# A helical minibinder against a Helicobacter bilis NYN domain

The target is an NYN domain-containing protein from Helicobacter bilis, and the sequence used here may be a single domain of it. The site is a helical surface where exposed nonpolar side chains lie among acidic and basic ones.

Target sequence: MAVKRPRVAIVFDSENNAAQTRQRITTSMERVLRHGNVVLKAAFGFASKRLQQTYREYGITNYSRNGRIDTQKNIADMRICKYAKEHYREFDCLVIVSDDNDFTPLLTFLKEKGKRVVVYGTQKVGRMLLCESNEYYELRKVCQ

Starting design, a minibinder of 67 residues: SLEKLIKKVEKRMEMHYKAYEKYEQRVKEGKDGSVSKEDYEDLKEFAEFMIKKYNKYRKKYKELKAQ

A model of the two together, with the target as the first chain:
Amino acid sequence: MAVKRPRVAIVFDSENNAAQTRQRITTSMERVLRHGNVVLKAAFGFASKRLQQTYREYGITNYSRNGRIDTQKNIADMRICKYAKEHYREFDCLVIVSDDNDFTPLLTFLKEKGKRVVVYGTQKVGRMLLCESNEYYELRKVCQ
Amino acid sequence: SLEKLIKKVEKRMEMHYKAYEKYEQRVKEGKDGSVSKEDYEDLKEFAEFMIKKYNKYRKKYKELKAQ
Repeated sequence: MAVKRPRVAIVFDSENNAAQTRQRITTSMERVLRHGNVVLKAAFGFASKRLQQTYREYGITNYSRNGRIDTQKNIADMRICKYAKEHYREFDCLVIVSDDNDFTPLLTFLKEKGKRVVVYGTQKVGRMLLCESNEYYELRKVCQ
Repeated sequence: SLEKLIKKVEKRMEMHYKAYEKYEQRVKEGKDGSVSKEDYEDLKEFAEFMIKKYNKYRKKYKELKAQ
């Protein structure tokens, strides 16, 4: 029987530097194809109008919330975790675009469910997040 | 090795306790209605989830240390 390609979910933490430029989103969407067939594409947290436009171009569902940004930014990580816990049966691999160590328990949970966990981050990626991931890719800033 | 496994479990134990403290603080801050009812209940659920995971890894840590 032929081995089916993994089902991949990619999640963007819009408030993190790893996900705050068009170039990093574009690079992420190009690279994610290496992991399998992308079945879920979602973004959370406050996103600028430019970032929202890029999400639309790639069919990334933006779950950002209107409201008080300062109080709401501590909720984005919870909503990413809730999304992943609700949908993990739909994917074999999660790619999370963020540097934030606060996602480390999510990675542990998904690995316990038999999922592969991949981090796309920057040079500032949290050590705990990096160490818990199955795979890490650095989204380098293209300056010119 | 047993030493590597003990360190791994200890890190997971500490990580989940820190996550519990964070979600508990957010629950305390959300009591005034500054977050939606759905978000408030989710914060409580995540705090409970994290403390349960902490206790699971604390138990595993004790078992490994007794070997």

Target Met78, Cys81, Pro105 and Phe109 offer nonpolar surface to the binder's two helices. Helix 1 pairs with target Asp77, Asp102 and Glu132, while helix 2 finds charged partners that include target Arg79, Lys82 and Glu112.

All structures and outcomes here are computed predictions, untested by experiment. Each trial mutates the best binder so far, called the parent, and is judged against it. Mutations come in groups, so the part played by any one of them is an inference.

## The target helix from Asn74 to Lys85

Trial 1 combines Lys22→Tyr, Phe46→Ile and Lys53→Arg, and the variant is predicted to associate far less readily than the parent. No reliable pose emerges. In the parent, binder Lys22 on helix 1 bridges target Asp77 and Asp102. On helix 2, Phe46 rests against target Met78, Cys81, Lys82 and Lys85, and binder Lys53 pairs with target Glu112. Arginine keeps a positive charge and tyrosine does not, making position 22 a reasonable suspect, though branched isoleucine may also fit poorly.

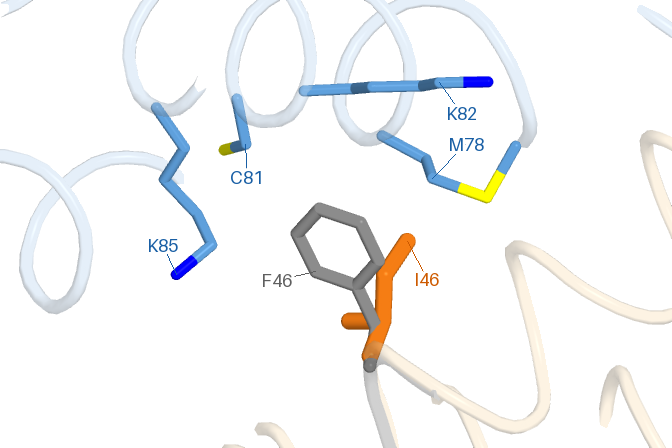
Phe46→Ile laid onto the parent's pose near target Met78, Cys81, Lys82 and Lys85, with the old side chain gray, the new one orange and target residues blue. In every panel, a dashed line is a polar contact in that particular model; the text follows the consensus of the predictions, so the two can differ.

Trial 2 makes Arg26→Leu and Met50→Gln. Predicted affinity falls steeply, and the binder cannot be placed with confidence. The parent's Arg26 hydrogen bonds to the backbone of target Asn74 and pairs with target Asp77, neither of which a leucine side chain can do. Binder Met50 covers target Pro105, a nonpolar ring that would offer glutamine's amide little in exchange for the water it sheds.

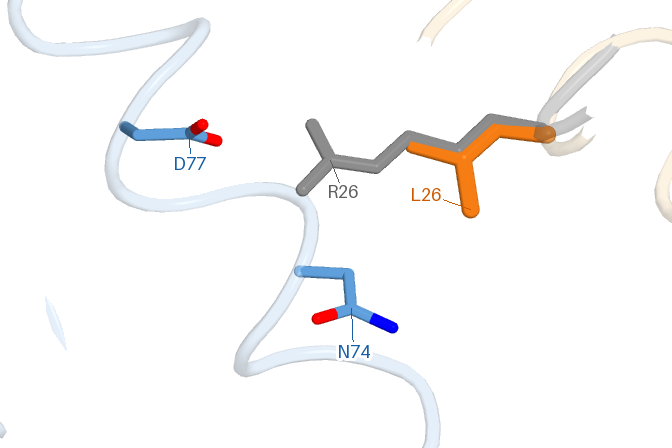
Arg26→Leu laid onto the parent's pose, beside target Asn74 and Asp77.

Trial 3 introduces Arg26→Ile and Phe46→Leu, under which computed affinity goes up. Binder Ile26 gives up arginine's polar bonds but still lies against target Asn74, while binder Leu46 confines itself to target Met78 and Cys81, a good chemical match for an aliphatic chain. Binder Lys11, Met15 and His16 gain contacts with target Met128, Asn101 and Thr108, respectively, suggesting that helix 1 settles more closely. Arginine's bonds appear dispensable, which turns suspicion in trial 2 toward Met50→Gln. This variant becomes the parent.

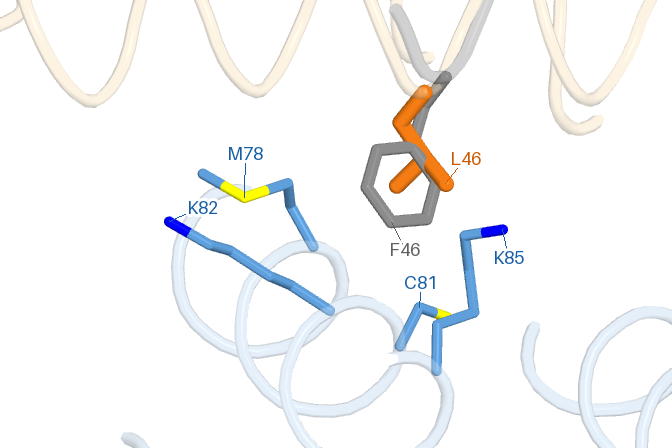
Phe46→Leu among target Met78, Cys81, Lys82 and Lys85.

Trial 4 puts Lys11→Ile, Arg12→Glu and Asp39→Glu in place, and the binder is expected to bind much worse. Its position on the target is uncertain. In the parent, Lys11 touches target Met128, while binder Arg12 and Asp39 form salt bridges with target Glu132 and Arg79, respectively. Reversing the charge at position 12 would set acid against acid, probably a harsher change than lengthening the acid at 39.

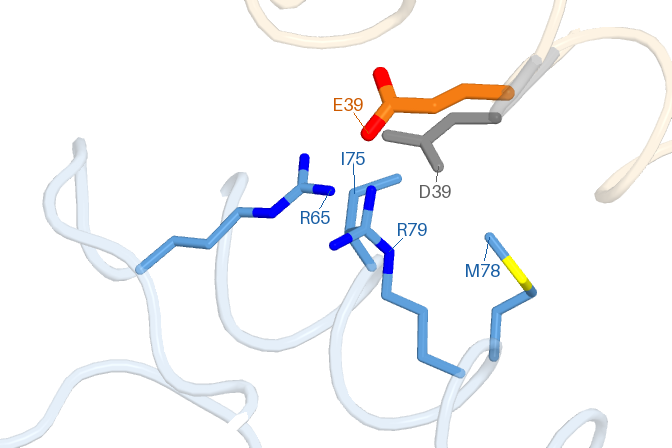
Asp39→Glu laid onto the parent's pose, near target Arg65, Ile75, Met78 and Arg79.

Trial 5 pairs Leu46→Tyr with Tyr57→Gly. The model suggests that these leave affinity far lower than before, with no dependable pose. Tyrosine brings bulk and a hydroxyl to the spot where leucine meets target Met78 and Cys81. Glycine removes a ring that lies on target Thr108 and hydrogen bonds to target Glu112, and its flexibility may also loosen helix 2.

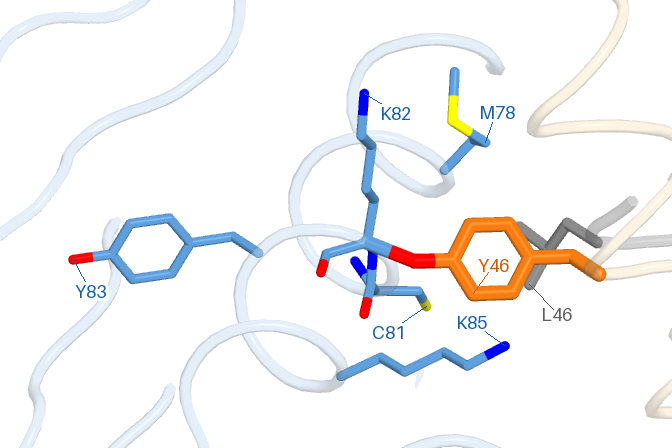
Leu46→Tyr with target Met78, Cys81, Lys82, Tyr83 and Lys85.

## Target Met78 and the charges around it

Trial 6 makes Lys18→Ser and Tyr23→Thr on helix 1. Modelled binding strength seems far below the parent's, and the complex is poorly defined. The parent's Lys18 pairs with target Asp102, and its Tyr23 leans on target Met78. Two short, polar replacements would probably supply neither the charge attraction nor the broad face that an aromatic ring offers methionine.

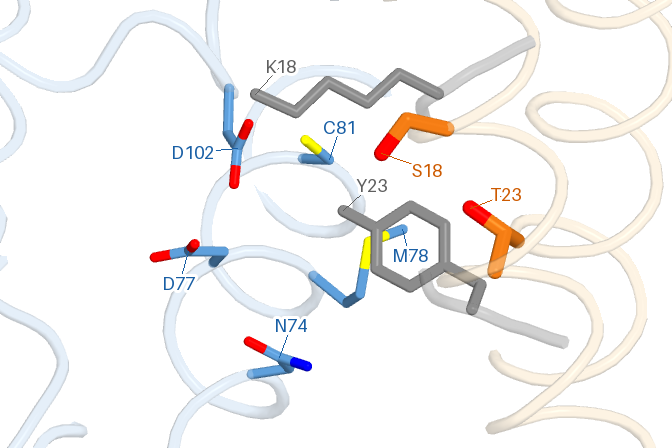
Tyr23→Thr and Lys18→Ser near target Asn74, Asp77, Met78 and Asp102.

Trial 7 introduces Asp39→Asn and Asp42→Gln on helix 2, giving a variant predicted to associate much less readily than the parent. Both original aspartates touch target Met78, and they pair with target Arg79 and Lys82, respectively. Amides can hydrogen bond but cannot balance those positive charges. That is a likely explanation, although there is no trustworthy pose to confirm it.

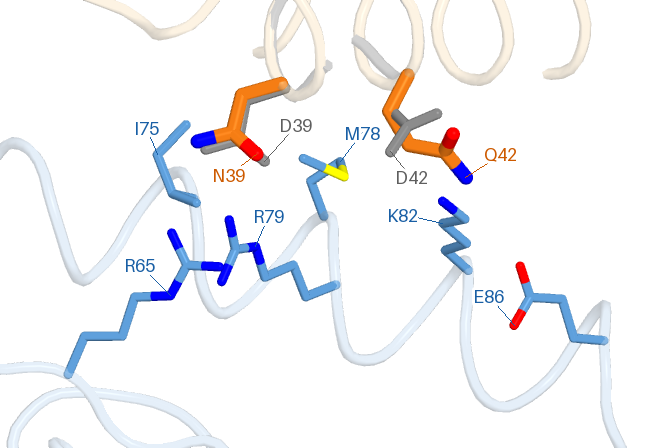
Asp39→Asn and Asp42→Gln laid onto the parent's pose, near target Arg65, Met78, Arg79 and Lys82.

Trial 8 tries Lys18→Tyr and Tyr23→Asn. Predicted affinity drops sharply, and no clear binding arrangement is found. As in trial 6, the binder gives up both a charge facing target Asp102 and a ring against target Met78. A new tyrosine at position 18 evidently does not make up for the combined loss.

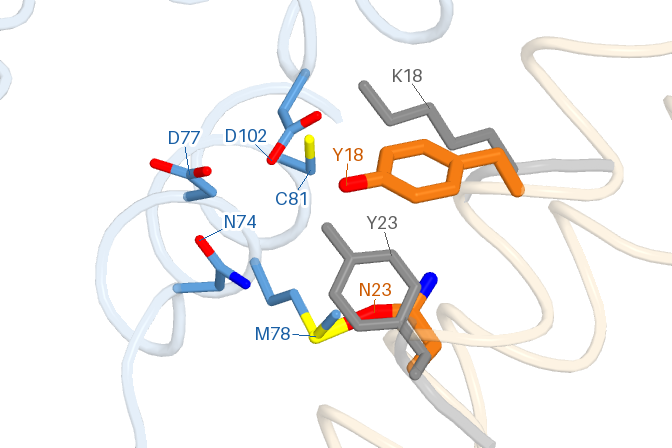
Tyr23→Asn and Lys18→Tyr near target Asn74, Asp77, Met78 and Asp102.

Trial 9 combines Arg12→Tyr, Glu38→Asp and Phe49→Tyr, under which computed affinity goes down. Binder Tyr12 touches target Met128 and hydrogen bonds to target Glu132, a neutral and perhaps weaker substitute for the salt bridge. The shorter acid at 38 loses a glancing contact with target Lys82, and binder Tyr49 stays on target Phe109 but leaves target Lys85. The salt bridges of binder Lys18 and Lys56 also disappear, so the cost may be spread across the interface.

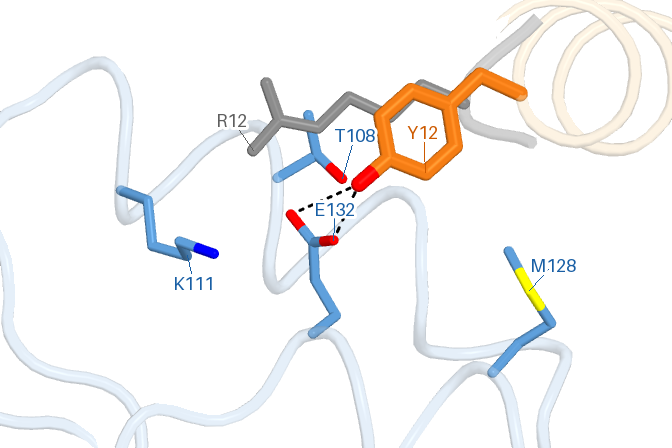
Arg12→Tyr with target Thr108, Lys111, Met128 and Glu132.

Trial 10 installs Lys18→Ile, Tyr23→Trp and Leu43→Phe, and the binder is expected to bind far worse. It has no convincing pose. The parent's Tyr23 and Leu43 approach target Met78 from different helices, and enlarging both may crowd that methionine. Isoleucine at 18 also forfeits the pairing with target Asp102.

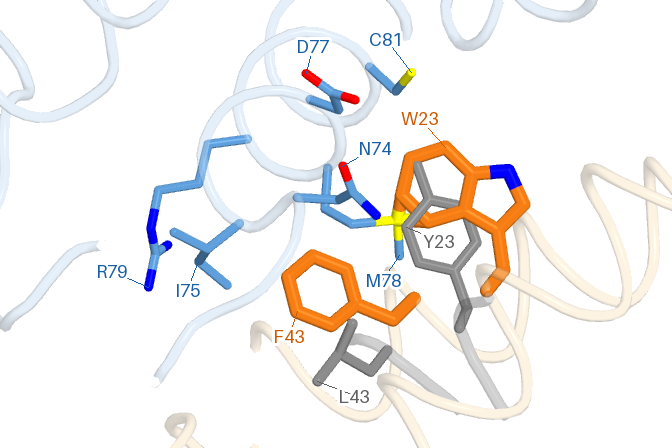
Tyr23→Trp and Leu43→Phe around target Ile75, Met78, Arg79 and Cys81.

## The surface from target Asp102 to Glu132

Trial 11 makes Ala19→Glu and Lys56→Gln. The model suggests that affinity stays about where it was, and the parent is retained. Binder Ala19 only grazes target Pro105, whereas glutamate lies against both that proline and target Asp102. The extra packing may offset repulsion between the acids. Binder Gln56 loses the salt bridge to target Glu112, perhaps tolerably because binder Lys53 and Tyr57 also engage that residue.

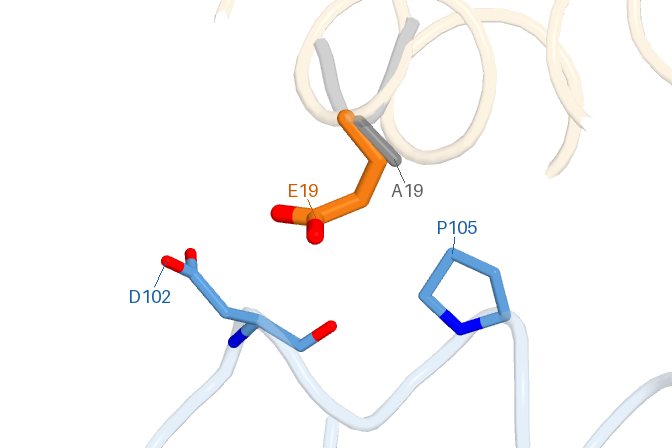
Ala19→Glu beside target Asp102 and Pro105.

Trial 12 pairs Tyr23→His with Lys56→Tyr. Modelled binding strength seems much lower than the parent's, and the binder docks differently. Position 23 leaves target Met78 to hydrogen bond with target Asn74, while position 56 trades target Glu112 for target Thr104, Pro105 and Thr108. These new contacts belong to another arrangement, so they cannot be read as additions to the parent's interface.

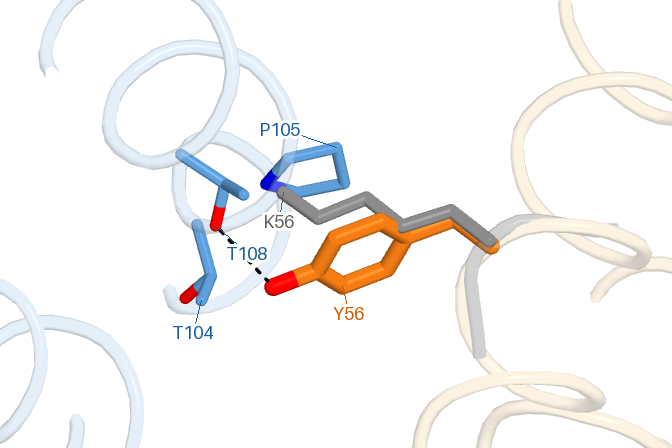
Lys56→Tyr near target Thr104, Pro105 and Thr108, with the parent laid onto the new pose.

Trial 13 introduces Lys11→Arg and Glu21→Lys on helix 1, and the variant is predicted to associate more readily than the parent. Arginine rests on target Met128 as lysine does, and position 21 makes no lasting target contact in either form. The contacts therefore do not explain the gain, though arginine's broader end group or the binder's more positive charge might contribute. Both mutations are carried forward.

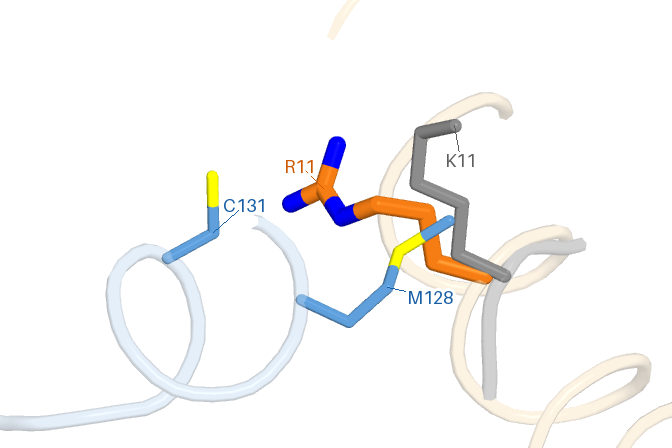
Lys11→Arg beside target Met128 and Cys131.

## The nonpolar patches at target Met78, Pro105, Phe109 and Met128

Trial 14 combines Arg12→Tyr, Leu46→Glu and Phe49→Leu. Predicted affinity falls a long way. Position 12 again exchanges its salt bridge with target Glu132 for a hydrogen bond. Binder Glu46 pairs with target Lys85 but loses target Cys81 and brings a charge beside nonpolar target Met78, while binder Leu49 no longer reaches target Phe109. The new salt bridge apparently cannot repay these changes.

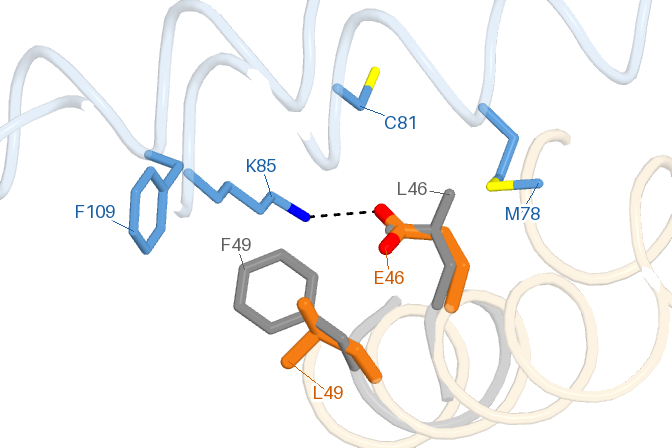
Leu46→Glu and Phe49→Leu with target Met78, Cys81, Lys85 and Phe109.

Trial 15 makes Arg11→Tyr and Leu43→Phe, under which computed affinity goes down sharply. Position 11 still meets target Met128, but position 43 moves from target Ile75 and Met78 to target Lys82. The whole binder shifts, taking its Arg12 off target Thr108 and its Ile26 off target Asn74. Together with trial 10, this suggests that phenylalanine is too bulky for position 43.

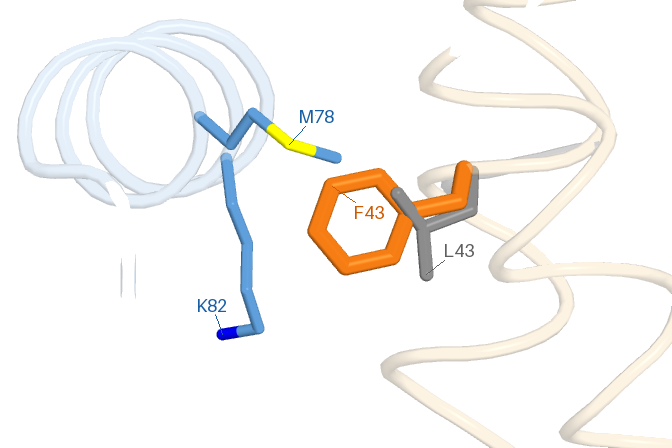
Leu43→Phe near target Met78 and Lys82, with the parent laid onto the new pose.

Trial 16 puts Arg12→Tyr and Arg58→Lys in place, and the binder is expected to bind much worse. The change at 58 conserves charge, and neither side chain there steadily touches the target, so position 12 is the likelier cause. Tyrosine reaches target Met128 and hydrogen bonds to target Glu132, but lacks arginine's charge pairing and its contact with target Thr108. Binder Glu38 and Lys56 lose their salt bridges as well.

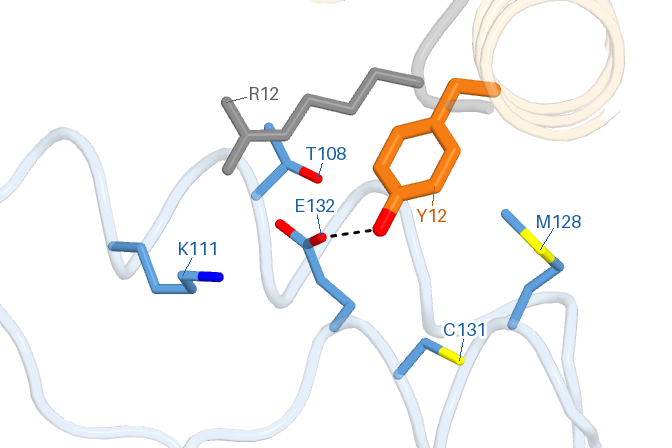
Arg12→Tyr among target Thr108, Lys111, Met128, Cys131 and Glu132.

Trial 17 introduces Met15→Val, Tyr23→Val and Lys53→Asn. The model suggests that these leave affinity far lower than before. Binder Val15 keeps target Thr104, Pro105 and Met128 but loses target Asn101. Positions 23 and 53 let go of target Met78 and Glu112 altogether, and the salt bridge from binder Lys18 also lapses. The shorter side chains seem unable to span the interface, and valine is also a poor helix former.

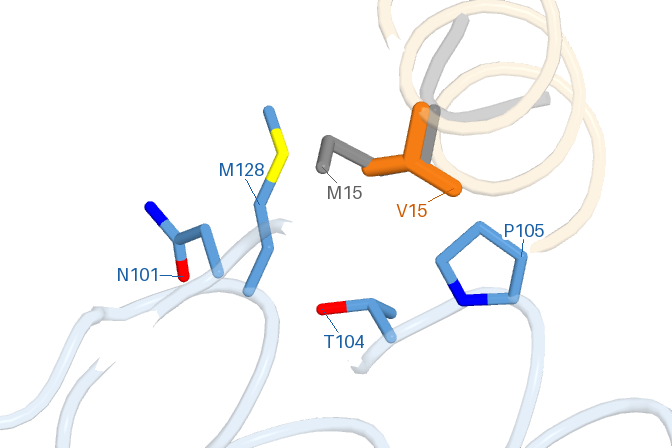
Met15→Val with target Asn101, Thr104, Pro105 and Met128.

Trial 18 combines Tyr17→Phe, Leu43→Ala and Phe49→Tyr. Modelled binding strength seems higher than the parent's, and all three are carried forward. The mutated residues' own contacts do not show why. Position 17 stays clear of the target, position 43 withdraws from target Ile75 and only brushes target Met78, and position 49 loosens its hold on target Phe109. Alanine may instead let helix 2 reseat, since binder Asp39 gains target Ile75, binder Glu45 replaces Glu38 in pairing with target Lys82, and binder Leu46 trades target Cys81 for target Lys85.

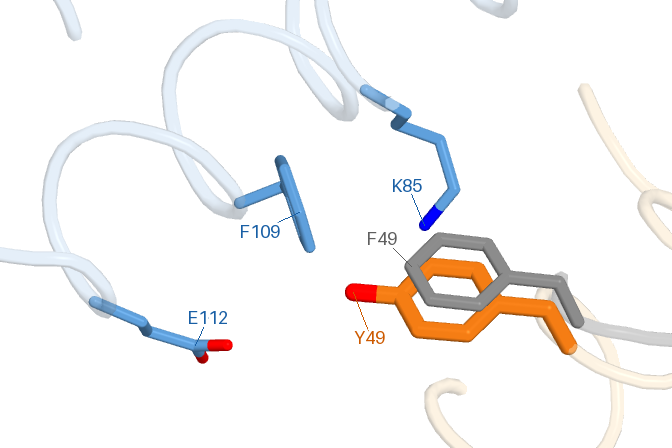
Phe49→Tyr near target Lys85, Phe109 and Glu112.

Trial 19 makes Met15→Ala and Glu29→Asp on helix 1. The variant is predicted to associate about as readily as the parent, which is retained. Alanine still meets target Thr104 and Pro105, suggesting that methionine's longer reach to target Asn101 and Met128 adds little. Position 29 loses only a faint touch on target Thr71. This tolerance at 15 points toward positions 23 and 53 as the larger problems in trial 17.

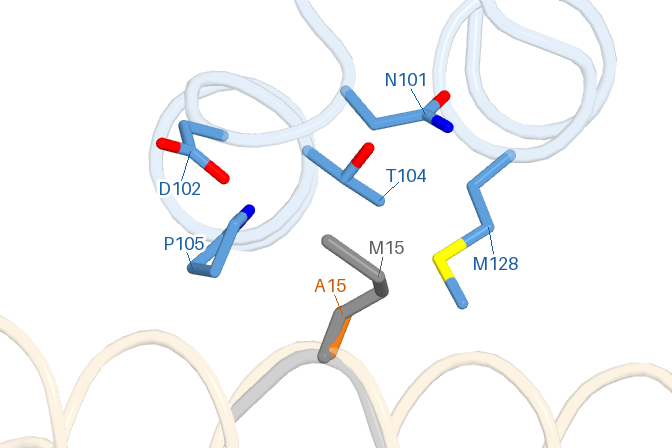
Met15→Ala with target Asn101, Asp102, Thr104, Pro105 and Met128.

## The interface as a whole

The best design is the variant from trial 18, carrying Lys11→Arg, Tyr17→Phe, Glu21→Lys, Arg26→Ile, Leu43→Ala, Phe46→Leu and Phe49→Tyr. It is predicted to bind far better than the starting design, with a confidently modelled interface.

Final sequence: SLEKLIKKVERRMEMHFKAYKKYEQIVKEGKDGSVSKEDYEDAKELAEYMIKKYNKYRKKYKELKAQ

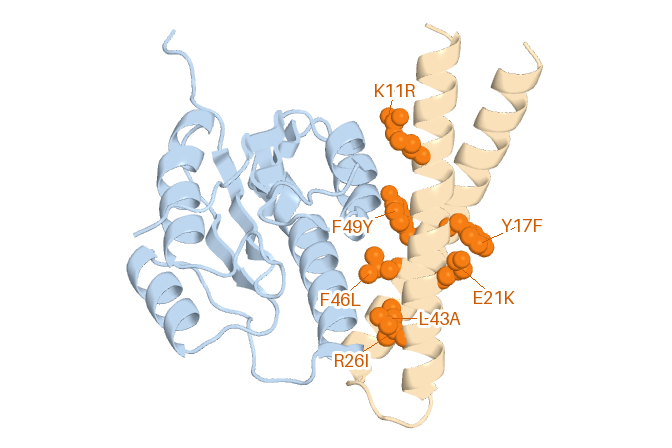
The whole final complex, with the target pale blue, the binder pale orange and side chains that differ from the start as orange spheres.

The predictions favor a binder that covers target Met78 and Pro105 with well-fitted side chains and answers the surrounding charges. Around the methionine, they favor tyrosine at binder position 23 and leucine at 46, with isoleucine nearby at 26 and room for a residue as small as alanine at 43. Over the proline, they favor keeping methionine at 50, while either methionine or alanine serves at 15.

The preferred charges are arginine at binder position 12 for target Glu132, lysines at 18 and 22 for the patch formed by target Asp77 and Asp102, and acids at 39, 42 and 45 for target Arg79 and Lys82. Binder Lys53 and Tyr57 engage target Glu112, and binder Arg11 lies along target Met128 and Cys131.

Though drawn from grouped mutations, the predictions argue against removing or reversing the charges at binder positions 12, 18, 22, 39, 42 and 53. They also disfavor replacing binder Tyr23, enlarging position 43, or putting polar side chains at 46 and 50.